The target was a HIT family protein from Halobacteria, and the binder was an antibody Fv with a heavy chain (HC) and a light chain (LC), each numbered sequentially from its first residue.

Target sequence: MSDCVFCEIVADAESAHRLYEDDRTLAVLDDAPAATGHALVVPKAHHETLTDMPGDLASAVFWTVQRVAAGIEDALDPDGVSVVQSNGAAAGQEIGHAHVHVVPRHGDDDVTVSWPDDGEVDAETARRLRDAL

Starting binder, HC then LC: VH: EVQLQESGPSLVKPSQTLSLTCSVTGDSKISGQFSWIRKFPGNKLEYMGYINDLDYTEYHPSLKSRISITRDTSKNQHYLQLSSVTTEDTATYYCANGPYEYWGEGTLVTVSA VL: DIVLTQSPATLSVTPGDSVSLSCRASQSIDYLLHWYQQKSHESPRLLIKYVSTSLSGIPSRFSGSGSGTDFTLSINSVETEDFGMYFCQQGQESPTTFGGGTKLEIK

The predicted pose of the binder on its target:
């Protein structure tokens, strides 16, 4: 527990601006925001990635994400809202406690969430994924 | 500051449905989660379930077939229904808000023939 | 379900004694352990959240410690107002569960 900044924030051992809290989730402002109102939603129970979480906890996290996104729209009137969750270092995860970024967006902002679009569709990949689901 | 008050019948016959109301005043900005917890004779506490302000509910697995938690935002009230009660459902019933920081006063419900 | 086992079931003490109440979990609950006090004819009162974080207004004689599966609520120099039931609760897994309680009573 003491090695995880999000666990410390949940337990009130590390300070943060709290936005919403229920039995299983916490929402806070990001302390190095990409935009005004950039929030983080975390499960209180420590799980490193999305797939490590029990399904009911993942659902609870996303209900809080929805609530925070709606609150951002009401309070800040952004042009849009990005919701980003990354798992693993290759995807940009820097803290080993699952967290969802909820980021207010504006048409002229310098926030970047994009993918290249030059790949090809492979029907065998689709079959393999269906078999694994 | 949130204040919670349970209300409903104090005596219910076996096989009937127990219906309780939780009335909320002094609404808090901290949490929209409302829970029902009961305390049996012998001091055992049991979480029963909750509802949030998006109408998402979660119930204790042992009660899932018999329990319903609903709400009415215009009245600032939350409701518990527990069907097919037996004498083993005799308990003091509490509603709570937040991560269990605010509790109602509790209401004793006796299930007796 | 995660079972929380509290011991002792009853603890008889004289005001001024220091005591420790135990809560043991059937599996790791990390730091998601909370302590409640319930006096006769009152509702439960949250004392300590997340093992060791005291709520506002809780006397400093109450402290919590532990991790994983073994947790302790300590009361340094028990006062007459402290007698009653004490419960632990875990928030690690749904459904949230409570321990069976420890009754703190005057000797």
């Amino acid at each position: 527990m003491s090695d995880c900044v999000f666990c410390e924030i949940v337990a009130d051992a590390e300070s943060a601006h709290r936005l919403y809290e229920d039995d299983r989730t916490l929402a806070v402002l990001d302390d190095a925001p990409a935009a005004t109102g950039h929030a983080l939603v975390v499960p209180k129970a420590h799980h490193e990635t999305l797939t490590d979480m029990p399904g009911d906890l993942a659902s609870a996290v996303f209900w809080t994400v929805q609530r925070v996104a709606a609150g951002i729209e009401d309070a800040l009137d952004p042009d849009g809202v990005s919701v980003v969750q990354s798992n693993g270092a290759a995807a940009g995860q820097e803290i080993g406690h699952a967290h969802v970024h909820v980021v207010p967006r504006h048409g002229d902002d310098d926030v970047t969430v994009s993918w290249p679009d030059d790949g090809e569709v492979d029907a065998e990949t689709a079959r393999r994924l269906r078999d694994a689901l | 500051e949130v204040q919670l008050q349970e209300s409903g019948p104090s005596l219910v016959k076996p096989s009937q449905t127990l219906s309780l109301t939780c009335s909320v005043t002094g609404d808090s900005k901290i949490s929209g989660q409302f829970s029902w917890i009961r305390k049996f004779p012998g001091n055992k506490l049991e979480y029963m379930g909750y509802i949030n302000d998006l109408d998402y509910t979660e119930y204790h697995p042992s009660l899932k077939s018999r329990i319903s938690i609903t709400r009415d935002t215009s009245k600032n009230q939350h409701y518990l229904q527990l069907s097919s009660v037996t004498t083993e459902d005799t308990a003091t019933y509490y509603c709570a808000n937040g991560p269990y920081e605010y509790w109602g006063e509790g209401t004793l419900v006796t299930v007796s023939a | 379900d995660i079972v929380l086992t509290q011991s002792p079931a009853t603890l008889s003490v004289t005001p001024g004694d220091s005591v420790s109440l135990s809560c043991r979990a059937s599996q790791s609950i990390d730091y998601l352990l909370h302590w409640y006090q319930q006096k006769s004819h009152e509702s439960p009162r949250l004392l300590i959240k997340y093992v060791s974080t005291s709520l506002s207004g809780i006397p400093s004689r109450f402290s919590g410690s532990g991790s994983g599966t073994d947790f302790t609520l300590s009361i340094n120099s028990v006062e007459t107002e402290d007698f009653g039931m004490y419960f632990c609760q875990q928030g690690q897994e749904s459904p949230t569960t409570f321990g069976g309680g420890t009754k703190l009573e005057i000797k």

Every structure and outcome below was computed by a prediction model; no binding was measured.

## Trial 1: HC Y50E, LC L32F, LC Y50L

The starting binder was the first reference. HC Y50, in CDR-H2, only brushed target R24. LC L32, in CDR-L1, packed against target K44 and A45. LC Y50, in CDR-L2, packed on target V10, A11 and K44 and hydrogen-bonded to E21 and K44.

Summary for HC Y50E, LC L32F and LC Y50L: a large predicted setback. The starting binder remained the best design so far.

The model could not place the three new side chains with confidence, so there were no new contacts to compare. Losing the aromatic ring at LC 50 may have contributed, but the mutations were not separated.

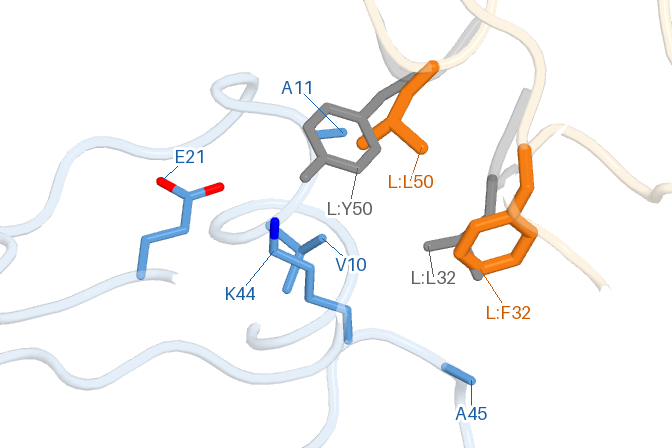
LC Y50L and LC L32F near target V10, A11, E21, K44 and A45, with old side chains in gray, new ones in orange and target residues in blue. Only one of the repeated predictions is pictured each time, with dashes for its possible hydrogen bonds; the discussion ignores those that don't recur across predictions.

## Trial 2: HC E58W, HC Y100K, LC T53N

HC E58, in CDR-H2, formed a salt bridge with target R24, although it also sat near the like-charged D56. HC Y100, in CDR-H3, packed on target D23 and hydrogen-bonded to it. LC T53, in CDR-L2, used its side chain to hydrogen-bond to the backbone of target A11.

If HC E58W, HC Y100K and LC T53N are made together, the binder is predicted to bind worse. The starting binder was kept again.

W58 had only a slight contact with D56. K100 gained a salt bridge with D23, N53 kept the bond to A11, and HC Y47 picked up a hydrogen bond to D23. A likely cost was the lost charge pairing with R24, which an uncharged tryptophan cannot replace.

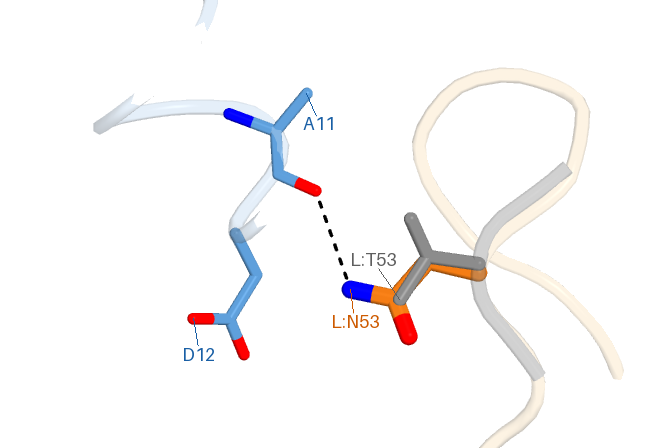
LC T53N beside target A11 and D12.

## Trial 3: LC D30Q, LC S94Q

Both positions lay at the edge of the contact area. LC D30, in CDR-L1, made slight contact with target M1 and H46. LC S94, in CDR-L3, did the same with R24 and D56.

Quick pass on LC D30Q and LC S94Q: the pair seems to help binding, by prediction. This double mutant became the best design so far.

Q30 packed on H46 and hydrogen-bonded to its backbone. Q94 packed on R24 and hydrogen-bonded to D23. HC I30 also packed on Y20, while HC L54 lost its packing on W63. The longer, polar glutamines probably helped by reaching partners that the shorter side chains did not, though their separate shares are unknown.

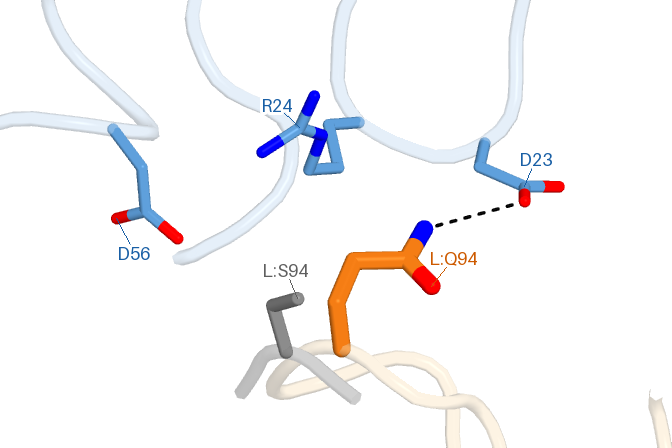
LC S94Q beside target D23, R24 and D56.

## Trial 4: LC L32K, LC T53R

LC L32 still packed on target K44 and A45, and LC T53 still held the backbone of A11 through its side chain.

Summary for LC L32K and LC T53R: a large setback in the prediction. The double-glutamine design from trial 3 stayed in place.

Neither new side chain was placed confidently. K32 would bring a positive charge towards K44, so repulsion is a plausible part of the cause; the effect of R53 cannot be split off.

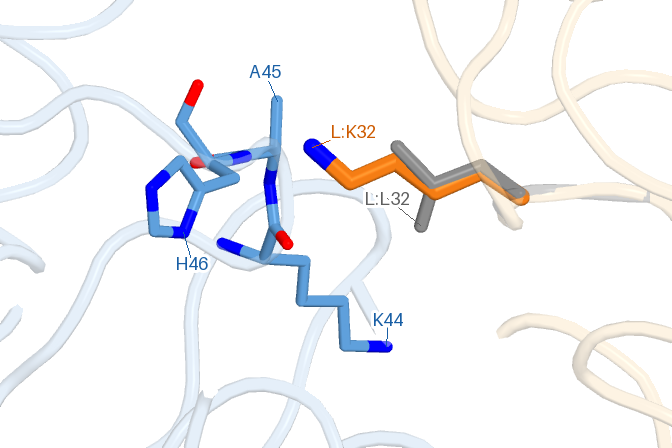
LC L32K, laid onto the earlier design's pose, near target K44, A45 and H46.

## Trial 5: HC I30N, LC Y31R, LC L32M

HC I30, in CDR-H1, packed on target Y20. LC Y31, in CDR-L1, packed on C7, V10 and A11, and its side chain hydrogen-bonded to the backbone of K44. Its neighbor LC L32 packed on K44 and A45.

If HC I30N, LC Y31R and LC L32M are made, the binder is expected to bind far worse. The best design so far did not change.

N30 made a backbone-to-backbone hydrogen bond with E21, and M32 kept leucine's contacts. R31, however, was left with only a slight touch on M1. Hydrogen bonds from LC Y50 to E21 and LC Q94 to D23 also disappeared, as did HC Y100's packing on D23. A charged arginine probably suited the largely nonpolar patch at C7, V10 and A11 poorly.

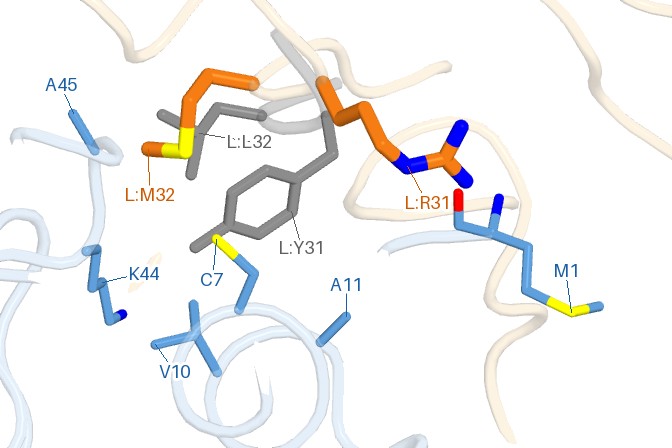
LC Y31R and LC L32M near target M1, C7, V10, A11, K44 and A45.

## Trial 6: HC L54F

In the best design so far, HC L54, in CDR-H2, had only a marginal contact with target R67.

Quick pass on HC L54F: seems binding-neutral, as modelled. The mutation was not carried forward.

F54 packed on W63, Q66 and R67. HC D53 packed on R67, HC P99 on D23 and LC Y50 on K44, while HC I30 lost Y20. The larger aromatic side chain plainly filled more space, but the contacts do not show why this brought no predicted gain.

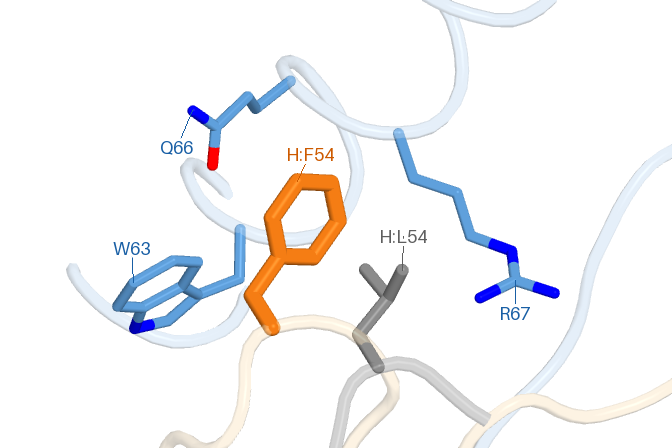
HC L54F beside target W63, Q66 and R67.

## Trial 7: HC I30M, HC Q33H, LC L32I

HC I30 packed on target Y20. HC Q33, also in CDR-H1, packed on D23 and hydrogen-bonded through its side chain to both the side chain and the backbone of that residue. LC L32 packed on K44 and A45.

Summary for HC I30M, HC Q33H and LC L32I: a large setback, according to the model. The trial 3 design remained the reference.

M30 had no lasting contact. H33 packed on D22 and D23 but kept only the side-chain bond to D23. I32 matched the old leucine contacts. Elsewhere, LC Y50 lost its bond to E21, LC Q94 its bond to D23, and LC K49 its packing on D12. Weaker polar pairing around D23 may have contributed, but no single mutation can be blamed.

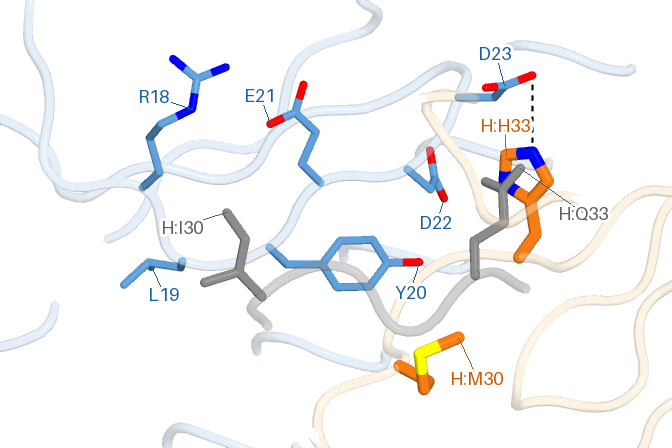
HC Q33H and HC I30M near target R18, L19, Y20, E21, D22 and D23.

## Trial 8: HC Q33K, HC Y100K, LC Y31F

HC Q33 and HC Y100 both packed on target D23 and hydrogen-bonded to it. LC Y31 packed on C7, V10 and A11 and bonded to the backbone of K44.

If HC Q33K, HC Y100K and LC Y31F are made, the binder is predicted to bind much worse. The best design so far was retained.

None of the three new side chains had a reliable placement. Lysines near D22 and D23 should be favorable by charge alone, so the contacts offer no explanation for the size of the loss.

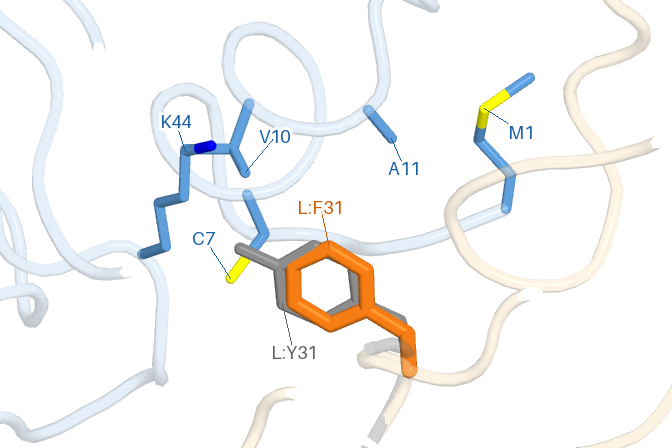
LC Y31F near target M1, C7, V10, A11 and K44.

## Trial 9: LC Q92Y

LC Q92, in CDR-L3, made only a glancing contact with target A45.

Quick pass on LC Q92Y: seems to help binding, by prediction. It was carried forward, on top of LC D30Q and LC S94Q, as the best design so far.

Y92 packed on A45. LC Q30 also packed there, and HC L54 packed on R67, while HC I30 lost Y20 and LC K49 lost its packing on D12. The larger aromatic side chain probably covered A45 better than glutamine had.

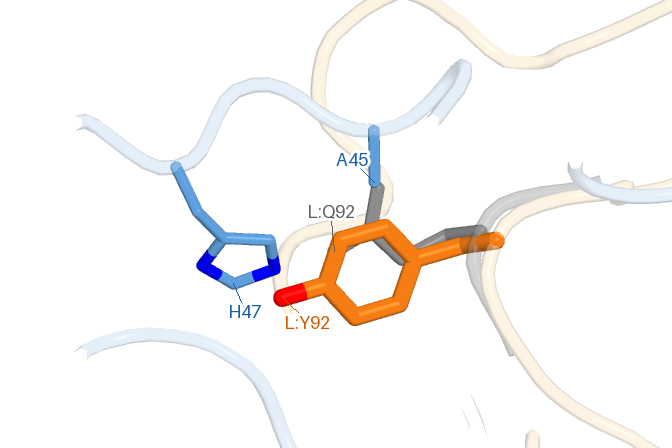
LC Q92Y beside target A45 and H47.

## Trial 10: HC I30W, HC Y50T, HC L54F

HC I30 packed on target R18 and L19 and shared a backbone-to-backbone hydrogen bond with E21. HC Y50 was at the margin of D23 and R24. HC L54 packed on R67.

Summary for HC I30W, HC Y50T and HC L54F: an improvement, as predicted. All three mutations joined the best design so far.

F54 packed on W63, Q66 and R67, and HC D53 packed on R67. W30 and T50 had no lasting target contact. HC Y100 lost its contacts with D23, LC Q30 lost A45, and HC E58 lay near the like charges of D23 and D56. Broader aromatic packing by F54 may have helped, but the gain belongs to the set.

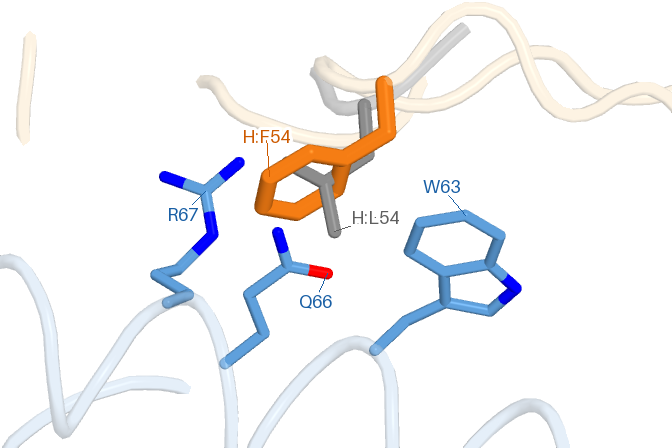
HC L54F near target W63, Q66 and R67, with the old binder laid onto the new pose.

## Trial 11: LC Y50F

LC Y50 packed on target V10, A11 and K44 and hydrogen-bonded to E21 and K44.

If LC Y50F is made, the binder is predicted to bind about equally well. The tyrosine version was kept.

F50 preserved the packing but lacked the hydroxyl group and its hydrogen bonds. This suggests that the aromatic packing mattered more here than those polar contacts.

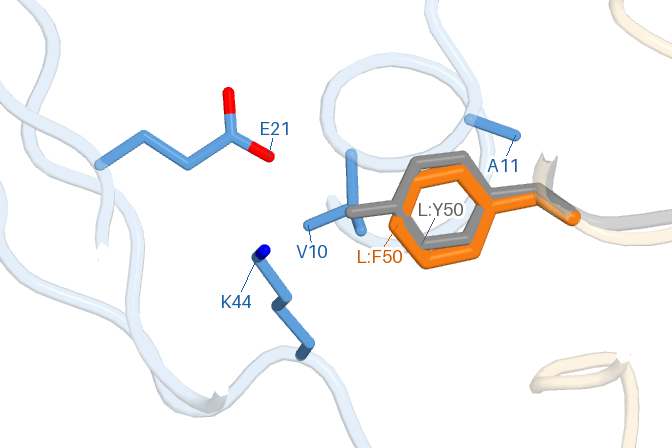
LC Y50F beside target V10, A11, E21 and K44.

## Trial 12: HC Q33S, LC Y50V

HC Q33 packed on target D22 and D23 and bonded to both the side chain and the backbone of D23. LC Y50 had the contacts described in trial 11.

Quick pass on HC Q33S and LC Y50V: the pair seems to hurt binding in the model. The trial 10 design stayed in front.

S33 only grazed Y20 and D22. V50 still packed on V10 and A11, but lost K44 and both hydrogen bonds. Both replacements were smaller and reached less of the target, a likely joint cause.

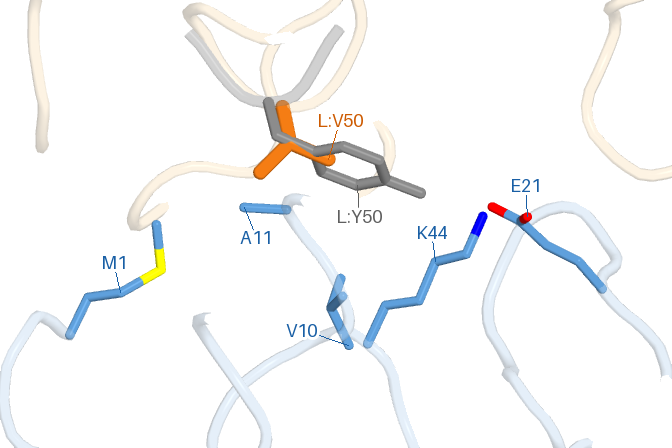
LC Y50V near target M1, V10, A11, E21 and K44.

## Trial 13: HC N52D, LC Y92K

HC N52, in CDR-H2, lay at the fringe of target W63. LC Y92 packed on A45.

Summary for HC N52D and LC Y92K: a predicted setback. Neither mutation was kept.

D52 formed a salt bridge with R67, K92 still packed on A45, and HC Y100 regained a hydrogen bond to D23. Meanwhile, HC F54 lost its packing on W63 and Q66, and HC D53 lost its packing on R67. The added charge pairing apparently did not repay the lost packing.

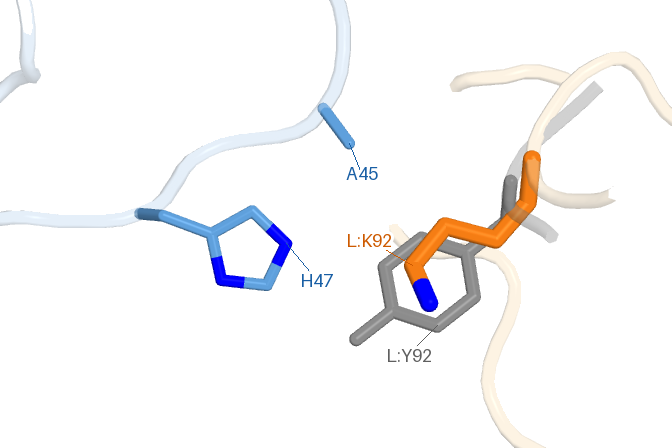
LC Y92K beside target A45 and H47.

## Trial 14: HC Y56F, LC G91L

HC Y56, in CDR-H2, packed on target W63. LC G91, in CDR-L3, was barely within reach of R24.

If HC Y56F and LC G91L are made, the binder is expected to bind about equally well. The best design so far was unchanged.

F56 kept the packing on W63, and L91 had only slight contact with D23 and R24. HC D53 lost its packing on R67. An aromatic ring probably met most of the need at HC 56 without the hydroxyl.

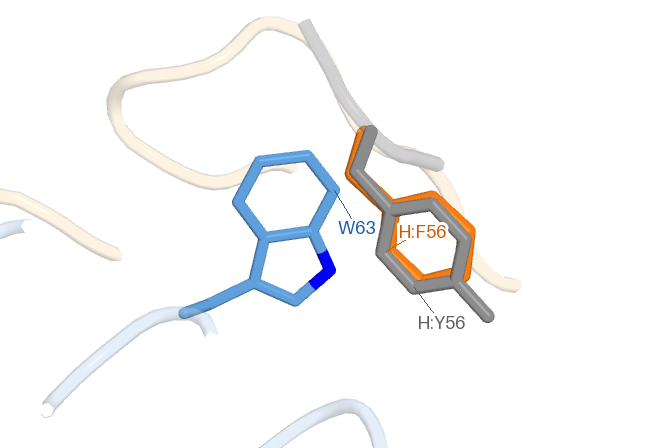
HC Y56F beside target W63.

## Trial 15: HC Q33T, LC Y31W

HC Q33 packed on target D22 and D23, with side-chain hydrogen bonds to D23. LC Y31 packed on C7, V10 and A11 and bonded to the backbone of K44.

Quick pass on HC Q33T and LC Y31W: the pair seems to hurt binding, by prediction. It was not adopted.

T33 packed only on D22. W31 moved to M1, S2 and C7, giving up V10, A11 and the bond to K44. LC Y50 also lost its bond to E21, and HC D53 its packing on R67. The shorter threonine and bulkier tryptophan probably fitted their places less well, though their effects were not separated.

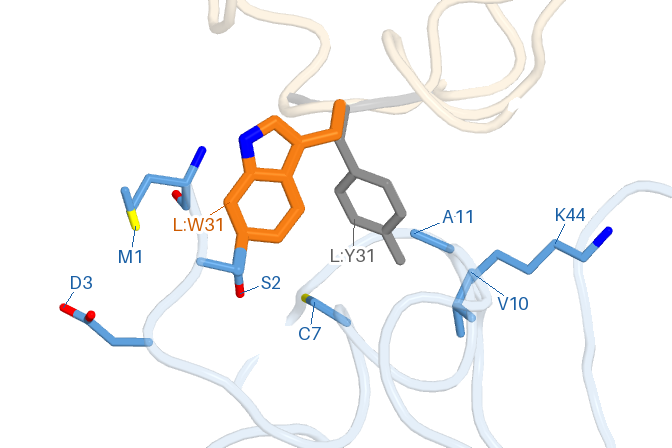
LC Y31W near target M1, S2, D3, C7, V10, A11 and K44.

## The design at the end

The overall best was the trial 10 design, carrying HC I30W, HC Y50T, HC L54F, LC D30Q, LC S94Q and LC Q92Y. It was predicted to bind far better than the starting binder.

Final binder, HC then LC: VH: EVQLQESGPSLVKPSQTLSLTCSVTGDSKWSGQFSWIRKFPGNKLEYMGTINDFDYTEYHPSLKSRISITRDTSKNQHYLQLSSVTTEDTATYYCANGPYEYWGEGTLVTVSA VL: DIVLTQSPATLSVTPGDSVSLSCRASQSIQYLLHWYQQKSHESPRLLIKYVSTSLSGIPSRFSGSGSGTDFTLSINSVETEDFGMYFCQQGYEQPTTFGGGTKLEIK

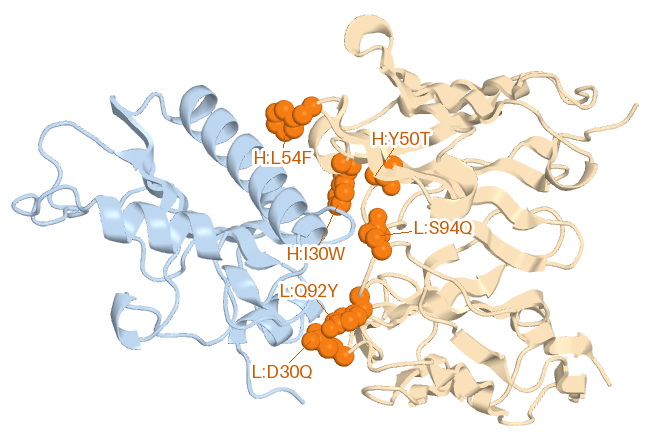
The whole final complex, with the target in pale blue, the binder in pale orange and the side chains that differ from the start as orange spheres.

## What this target wants from a binder

The predictions favor an aromatic residue at LC 50, packed on target V10, A11 and K44. Tyrosine and phenylalanine were nearly equal there, while leucine and valine appeared only in losing combinations. LC 31 is best left as tyrosine: arginine, phenylalanine and tryptophan all came with losses, always alongside other mutations.

At HC 33, glutamine suits the acidic D22 and D23. Histidine, lysine, serine and threonine all accompanied losses, again never alone. HC E58 is worth keeping for its charge pairing with R24, though its only replacement was tested in a group.

Near W63, Q66 and R67, the predictions favor aromatic packing from HC 54 and HC 56. Phenylalanine at HC 54 was neutral alone, then part of an improving set. At the LC edge, tyrosine at LC 92 has the clearest support, since it helped alone by covering A45. Glutamines at LC 30 and LC 94 helped as a pair.

The predictions advise against positive charge at LC 32, close to K44, and at LC 31, against the nonpolar patch. Leucine at LC 32 is the safer choice, although methionine and isoleucine kept its contacts and their losses may have come from elsewhere. A new salt bridge is not enough by itself: those gained by HC Y100K and HC N52D both came in designs predicted to bind worse.